The starting design was a nanobody that sat against a DUF3240 domain-containing protein from Alphaproteobacteria, touching it with all three CDRs.

Target sequence: MTLCLLTITTPSAVEDVIVDWFLEQEDIGDFNSMPAFGHGSHEGKMSVAERVTGRSRKTMFQLHLSLPTVERILAKLKKDFAGTEIHYMMSPLMRAGDLTAYEA

Starting nanobody: EVQLQASGGGLVQAGGSLRLSCAASRSIEEFLILGWYRQAPGKQRELVASIVGGNYKYYPDSVKGRFAISRDNAENTVYLQMNSLKPEDTAVYYCNTVLSGDEQFWGQGTQVTVSS

Modelled complex:
Amino acid sequence: MTLCLLTITTPSAVEDVIVDWFLEQEDIGDFNSMPAFGHGSHEGKMSVAERVTGRSRKTMFQLHLSLPTVERILAKLKKDFAGTEIHYMMSPLMRAGDLTAYEA
Amino acid sequence: EVQLQASGGGLVQAGGSLRLSCAASRSIEEFLILGWYRQAPGKQRELVASIVGGNYKYYPDSVKGRFAISRDNAENTVYLQMNSLKPEDTAVYYCNTVLSGDEQFWGQGTQVTVSS
């Protein structure tokens, strides 16, 4: 089974909604969120200040999930949040776990 | 800037229904979040319904199954259908829209009073 790091970047305004949505999914365990800034000229539902600076407030989520679970989650996010600018990245993981369970 | 005009409040008997409307001064398709909040005297303002990304609707447990948020993009209007109203639903109701970067816009409140 392929373990993946799924990174999801959303506008900061929807962070709490996305957190609640993840918590409702049966096969998502723990995940992290972190603040970020998006840079560029991409359009979206940006404020005037964001358009002037070219910098938008984002939240990044990190989840480590099996590949089948990542595919299912991405499909559901696409369905539920079609009007929300969400960027994703998938990376293979060699390993992930709690440090107390680590064995070389 | 965005102007939001909430209307449709009033006095209603317990068990009754009301439909609130919020007309926006520009296209509601431009916002990330469309929402309704309420504030009762002496309490903090609380969310009662939202639409995120045009499809995802959220309701807290206190109103789930009784309230329904909807939108009419052609009329630039957001609605809150409130059914099975209870005296504890008595509050001033506000509509709200959000852009990225947490910029929010608020309408004037509309009073809803539910008598027993």

Numbering runs sequentially along each chain rather than following an antibody scheme. All the structures and verdicts here were computed, and none was measured in a lab.

In CDR1, Leu32 and Ile33 rested around the target's Pro11, Ala13 and Val14. In CDR2, Val52 and Tyr56 covered a largely hydrophobic patch including the target's Val17, Trp21 and Phe81. CDR3 supplied polar contacts to the target's Lys45, Glu50 and Arg57. Each mutant was built on and compared with the baseline, the best design up to that point.

The first mutation, L32I, changed a leucine lying against the target's Pro11 and Lys45. It was predicted to be tolerated, and the baseline stayed. Isoleucine keeps the size and hydrophobicity, but this mutant's placement was too uncertain to read contacts from.

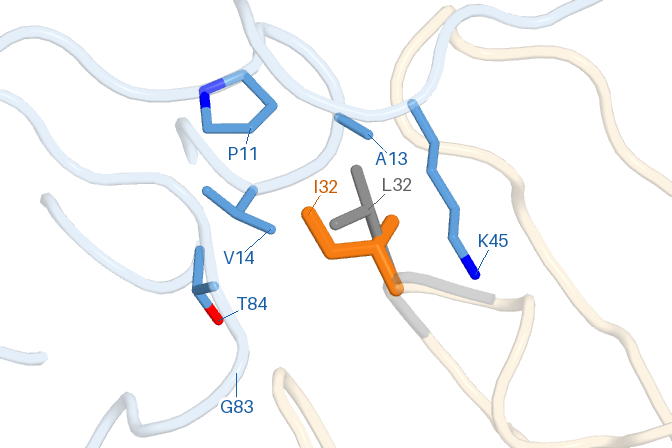
L32I near the target's Pro11 and Lys45, with the old side chain gray, the new one orange and target residues blue. Throughout, dashed lines are the polar contacts of just the one model drawn; the text goes by what most predictions agree on, which may be fewer bonds.

Next came E29D, S100F and Q104E together. Glu29's backbone had hydrogen-bonded to the target's Lys45, Ser100 had bonded to Lys45 and Glu50, and Gln104 had no lasting contact. The set was predicted to be tolerated, without gain. Those bonds disappeared, while Phe100 leaned on the target's Lys45 and Glu85 and the binder's Asp102 bonded to Ser12 and Ala13. Gains and losses may have cancelled.

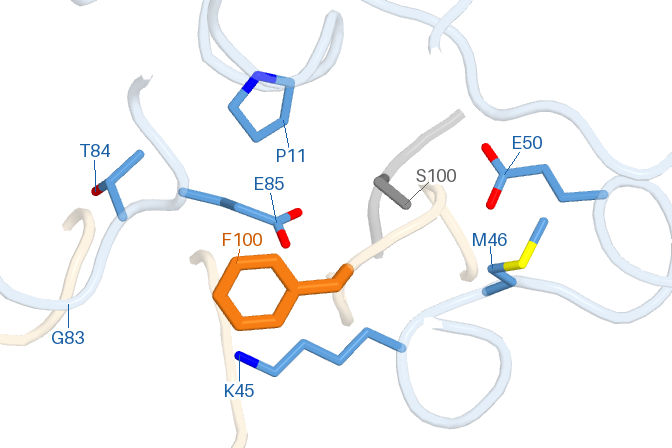
S100F with the target's Lys45, Glu50 and Glu85.

D102P replaced the aspartate that formed a salt bridge with the target's Arg57. The prediction was that this would be damaging. No reliable pose emerged, but proline's side chain cannot hydrogen-bond and its ring restricts the backbone, either of which could matter.

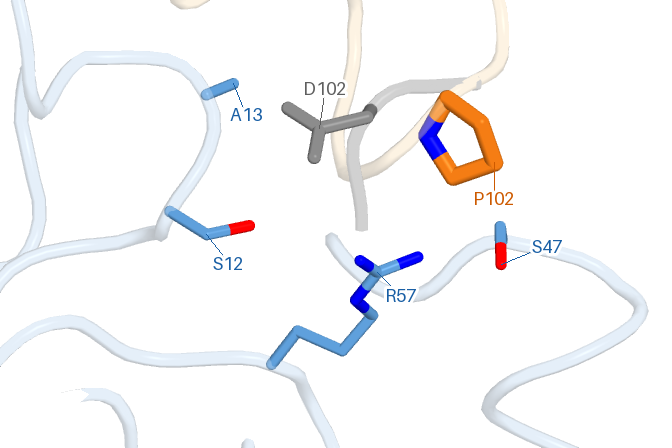
D102P beside the target's Ser12, Ala13 and Arg57.

Another mutant combined L32Y, G53R and S100F. On the target, Leu32 had touched Pro11 and Lys45, Gly53 had grazed Ala82 through Thr84, and Ser100 had bonded to Lys45 and Glu50. This was predicted to be damaging, and its pose was uncertain. Since S100F had appeared in a tolerated set, crowding at 32 or 53 was a plausible, unproven cause.

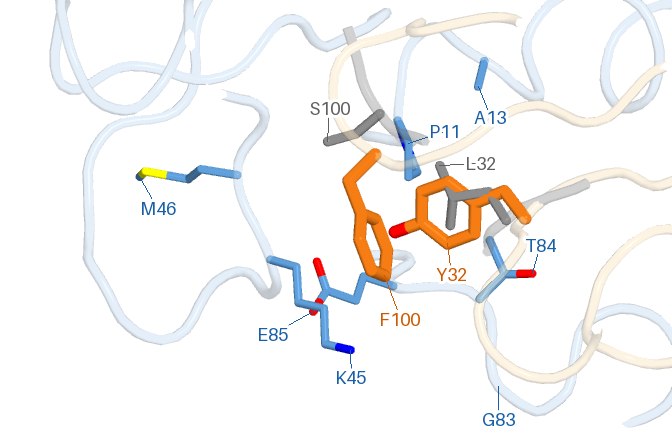
L32Y and S100F near the target's Pro11, Lys45 and Glu85.

V52D, Y56D and V98S went in together. Val52 had contacted the target's Val14, Val17 and Phe81, Tyr56 had covered Val17, Trp21, Asp80 and Phe81, and Val98 had brushed Ala13. The trio was predicted to be damaging. It could not be placed reliably, though burying carboxylates against a greasy patch would be expected to cost a lot.

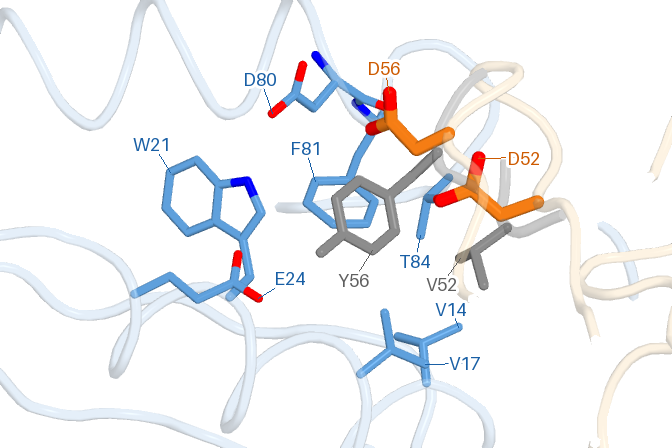
Y56D and V52D laid onto the baseline's pose, near the target's Val17, Trp21 and Phe81.

L32D with G53L altered the leucine at the target's Pro11 and Lys45 and the glycine skimming Ala82 through Thr84. The pair came out as tolerated in the prediction, level with the baseline. Asp32 sat against the target's Pro11 and Ala13, while Leu53 reached Pro11, Val14, Glu85 and Ile86. The new leucine may have made up for the lost one.

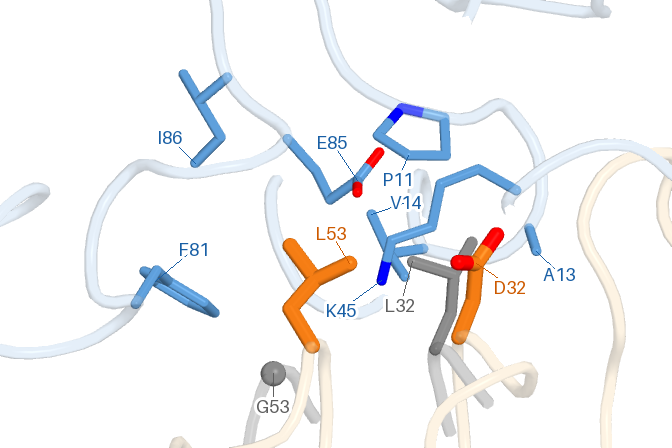
L32D and G53L among the target's Pro11, Val14 and Ile86.

D102Q exchanged the salt-bridge partner of the target's Arg57 for a neutral amide. It was predicted to be advantageous and became the baseline. Gln102 nestled against the target's Pro11 and Ala13 and hydrogen-bonded to the backbone of Ser12, Ala13 and Arg57, while neighboring CDR3 contacts shifted. Glutamine is longer than aspartate and can donate as well as accept hydrogen bonds, which probably suited these backbone groups.

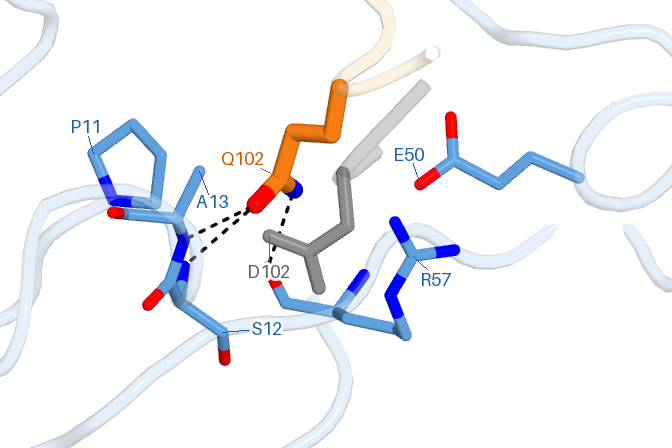
D102Q, with the old binder laid onto the new pose, beside the target's Ser12, Ala13 and Arg57.

G54L added a side chain where glycine had made no consistent contact. The mutation was predicted to be advantageous and was carried forward. Leu54 lay over the target's Ala82 and Gly83 and formed a backbone-to-backbone hydrogen bond with Ala82, although the binder's Asn55 lost its bond to Lys79. Those small target residues probably left room for a hydrophobic side chain to cover the loop.

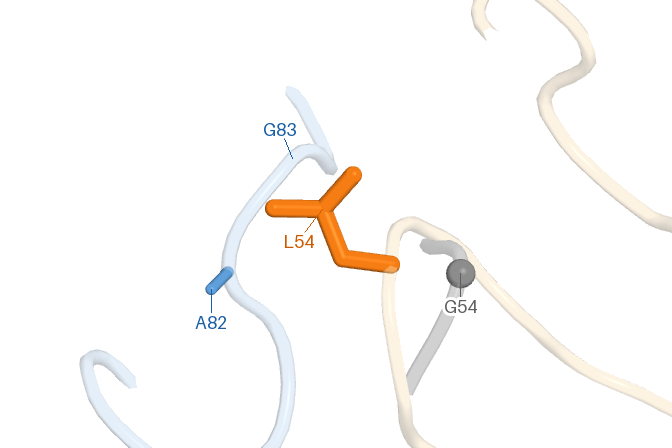
G54L next to the target's Ala82 and Gly83.

Y56S removed the ring that spanned the target's Val17, Trp21, Asp80 and Phe81. On its own, it was predicted to be severely damaging. There was no trustworthy pose, but serine keeps a hydroxyl and little else, suggesting that the ring's broad surface was what counted.

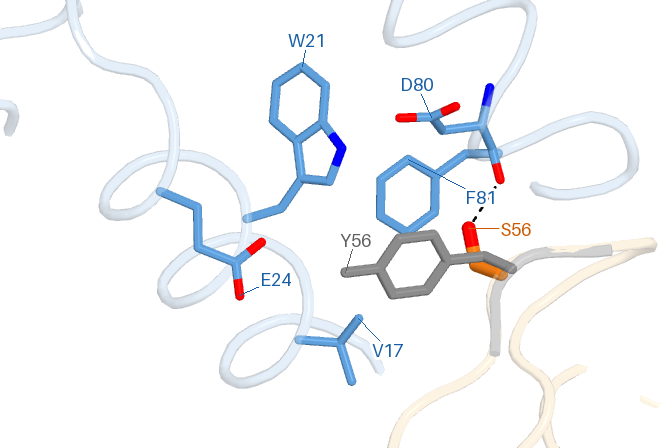
Y56S facing the target's Val17, Trp21, Asp80 and Phe81.

E30D, S100H and G101D followed. Glu30 had no regular partner, Ser100 by now only brushed the target's Lys45, and Gly101 lightly touched Lys45, Met46, Ser47 and Glu50. Together they were predicted to be advantageous, and all were kept. Asp101 settled against the target's Lys45 through Ser47, and the binder's Tyr58 gained a hydrogen bond to Asp20. His100 remained marginal and Asp30 made no lasting contact. Fuller contact at 101 may have helped, but no mutation was isolated.

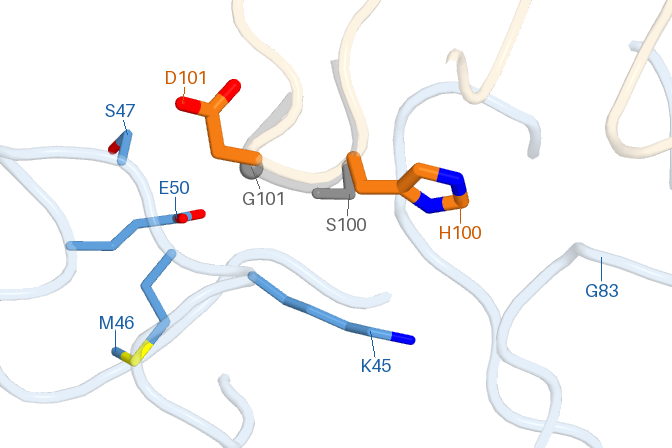
G101D and S100H along the target's Lys45, Met46 and Ser47.

L54V and Y56R changed the leucine over the target's Ala82 and Gly83 and the tyrosine on the Trp21 patch. The prediction for the pair was strongly damaging. Val54 held the target's Ala82 but lost Gly83. Arg56 kept Trp21 and Phe81 and formed a salt bridge with Glu24, yet lost Val17 and Asp80, and the binder's Tyr58 let go of Asp20. The new charge pair apparently could not repay those losses.

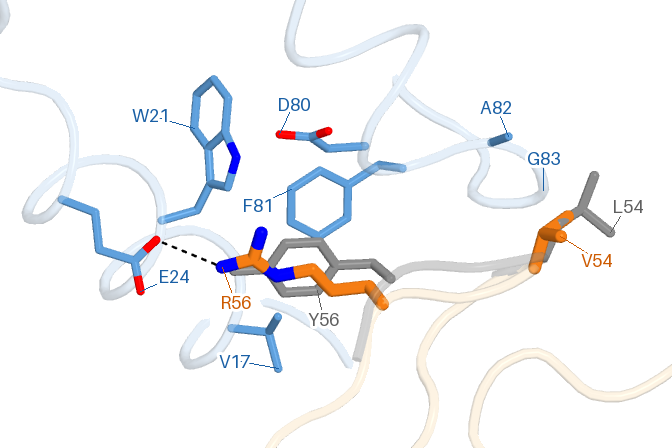
Y56R and L54V with the target's Trp21, Glu24 and Ala82.

K57L and Y58R replaced a lysine without a stable partner and the tyrosine bonded to the target's Asp20. They were predicted to be tolerated and were not adopted. Arg58 touched the target's Val17 and salt-bridged Asp20, Leu57 stayed clear, and the binder's Val52 lost Val14. Either side chain at 58 seemed able to serve Asp20.

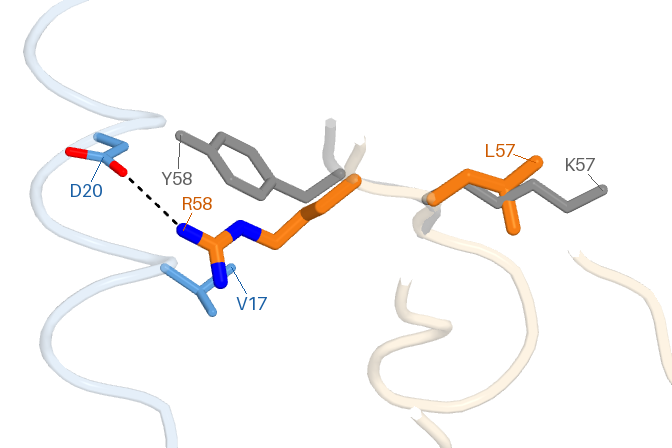
Y58R and K57L near the target's Val17 and Asp20.

K57L was then paired with L99D, at positions where neither old residue held a persistent contact. This mutant was predicted to be advantageous and took over as the baseline. Neither new residue engaged the target, and the binder's Asp101 lost Met46 and sat near the like-charged Glu50. The contacts did not explain the gain.

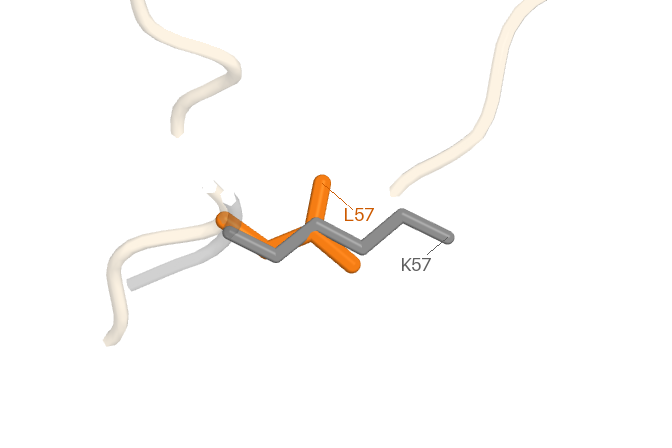
K57L, with no target residue close enough to draw.

L32E put a carboxylate in place of a leucine now seated against the target's Pro11, Val14 and Thr84. It was predicted to be highly damaging. Glu32 only skimmed the target's Pro11 and Gly83 through Glu85, and the binder's Gln102 lost its packing against Ala13. Lost hydrophobic contact was the likely cause. The earlier, tolerated L32D had come in a different baseline, with Leu53 possibly filling in.

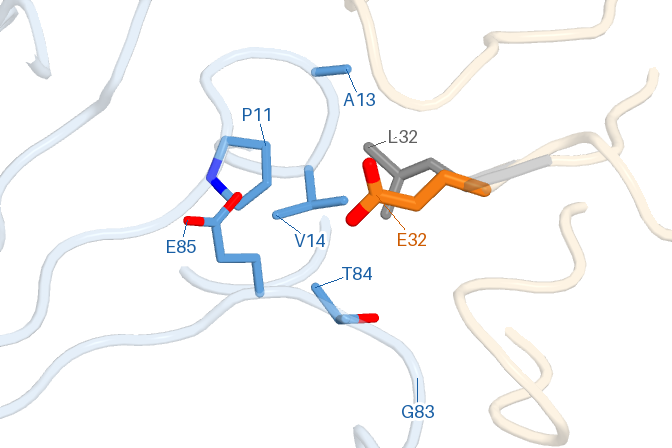
L32E among the target's Pro11, Val14, Thr84 and Glu85.

L54I moved the branch point of the side chain covering the target's Ala82 and Gly83. The swap was predicted to be tolerated, leaving the baseline unchanged. Ile54 kept both contacts and the backbone bond, so exact shape seemed unimportant at this size.

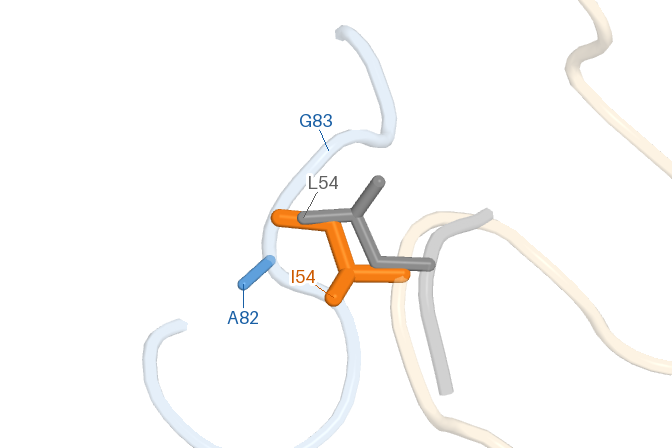
L54I over the target's Ala82 and Gly83.

L32V and L54S shortened the leucines on the target's Pro11, Val14 and Thr84 and on its Ala82 and Gly83, respectively. Jointly they were predicted to be very damaging. Val32 reached only Thr84, while Ser54 added a hydrogen bond to Ala82's backbone but lost Gly83. Reduced hydrophobic coverage at either site could have been responsible.

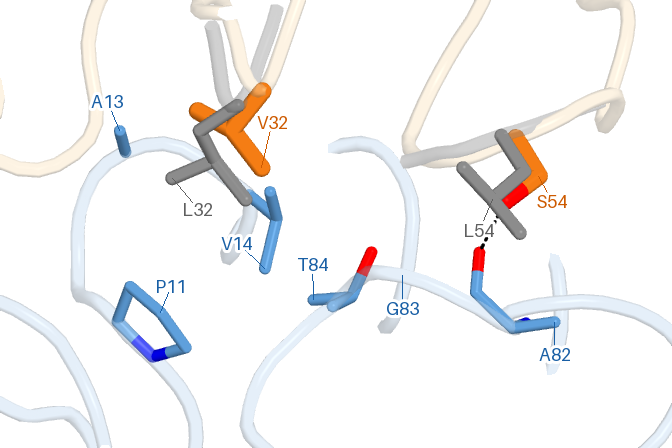
L32V and L54S with the target's Pro11, Ala82 and Thr84.

L32K brought a positive charge to the position touching the target's Pro11, Val14 and Thr84. This was predicted to be severely damaging. Lys32 merely grazed Pro11. With both charges faring badly in this baseline, the site appeared to need nonpolar contact.

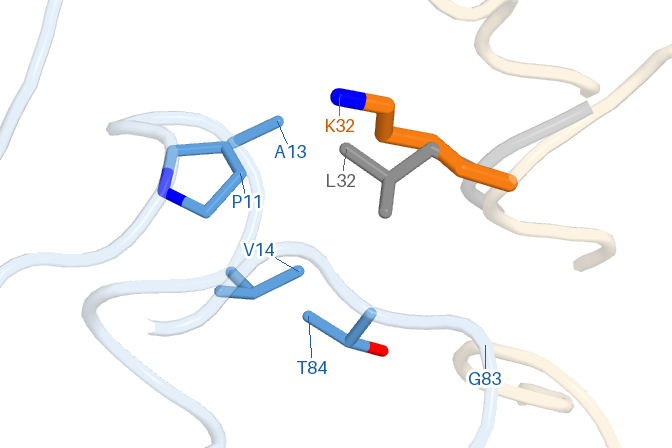
L32K near the target's Pro11, Val14 and Thr84.

L32K was also combined with I33Y and Y58N. Besides Leu32's contacts, this affected Ile33 on the target's Ala13 and Val14, and Tyr58 on Val17 and Asp20. A heavily damaging effect was predicted, with no dependable pose. L32K alone could account for it, so little was learned about the others.

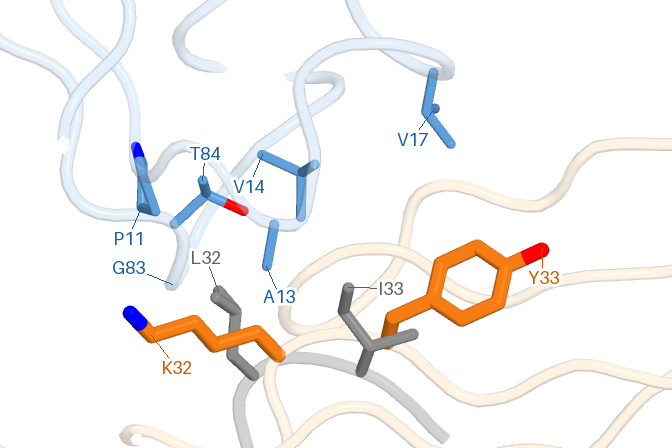
L32K and I33Y by the target's Pro11, Ala13 and Val14.

L32P, L54M and Y56L changed the residues on the target's Pro11, Ala82 and Trp21 patches, respectively. The combination was predicted to be strongly damaging. Its placement was unresolved and blame could not be assigned, but staying nonpolar was apparently not enough.

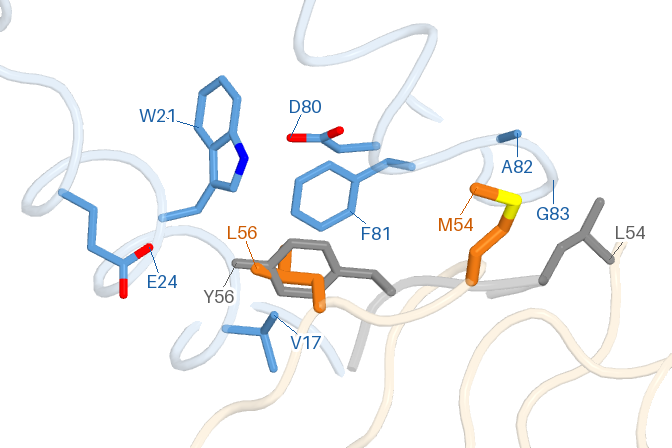
Y56L and L54M near the target's Trp21, Phe81 and Ala82.

The best design overall carried E30D, G54L, K57L, L99D, S100H, G101D and D102Q. It was predicted to be far better than the start, with a confidently modelled interface.

Final nanobody: EVQLQASGGGLVQAGGSLRLSCAASRSIEDFLILGWYRQAPGKQRELVASIVGLNYLYYPDSVKGRFAISRDNAENTVYLQMNSLKPEDTAVYYCNTVDHDQEQFWGQGTQVTVSS

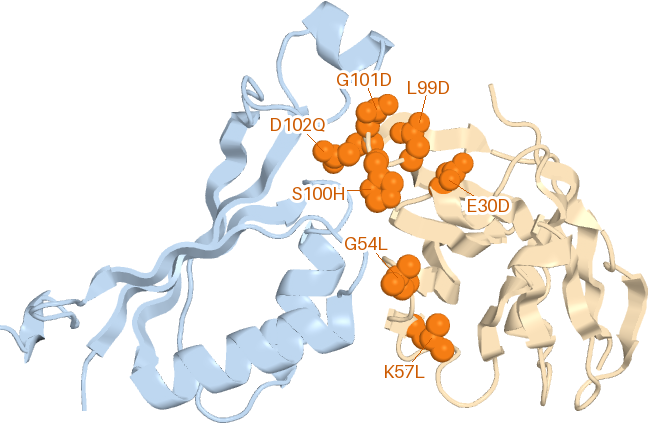
The final complex, with the target pale blue, the binder pale orange and side chains that differ from the start as orange spheres.

For this target, the predictions favored a hydrophobic center with well-placed hydrogen bonds around it. That meant tyrosine at binder position 56 over the target's Val17, Trp21 and Phe81, leucine at 32 against Pro11, Val14 and Thr84, and leucine or isoleucine at 54 over Ala82 and Gly83. The binder's Ile33 and Val52 completed that surface, though neither was tested alone. On the polar side, they favored glutamine at 102 to meet the target's backbone, and accepted tyrosine or arginine at 58 opposite Asp20. Asp101 and the other retained changes were supported only in groups. The predictions argued against shrinking or charging position 56, an uncompensated charge at 32, proline at 102, and giving up hydrophobic coverage for an extra salt bridge or hydrogen bond.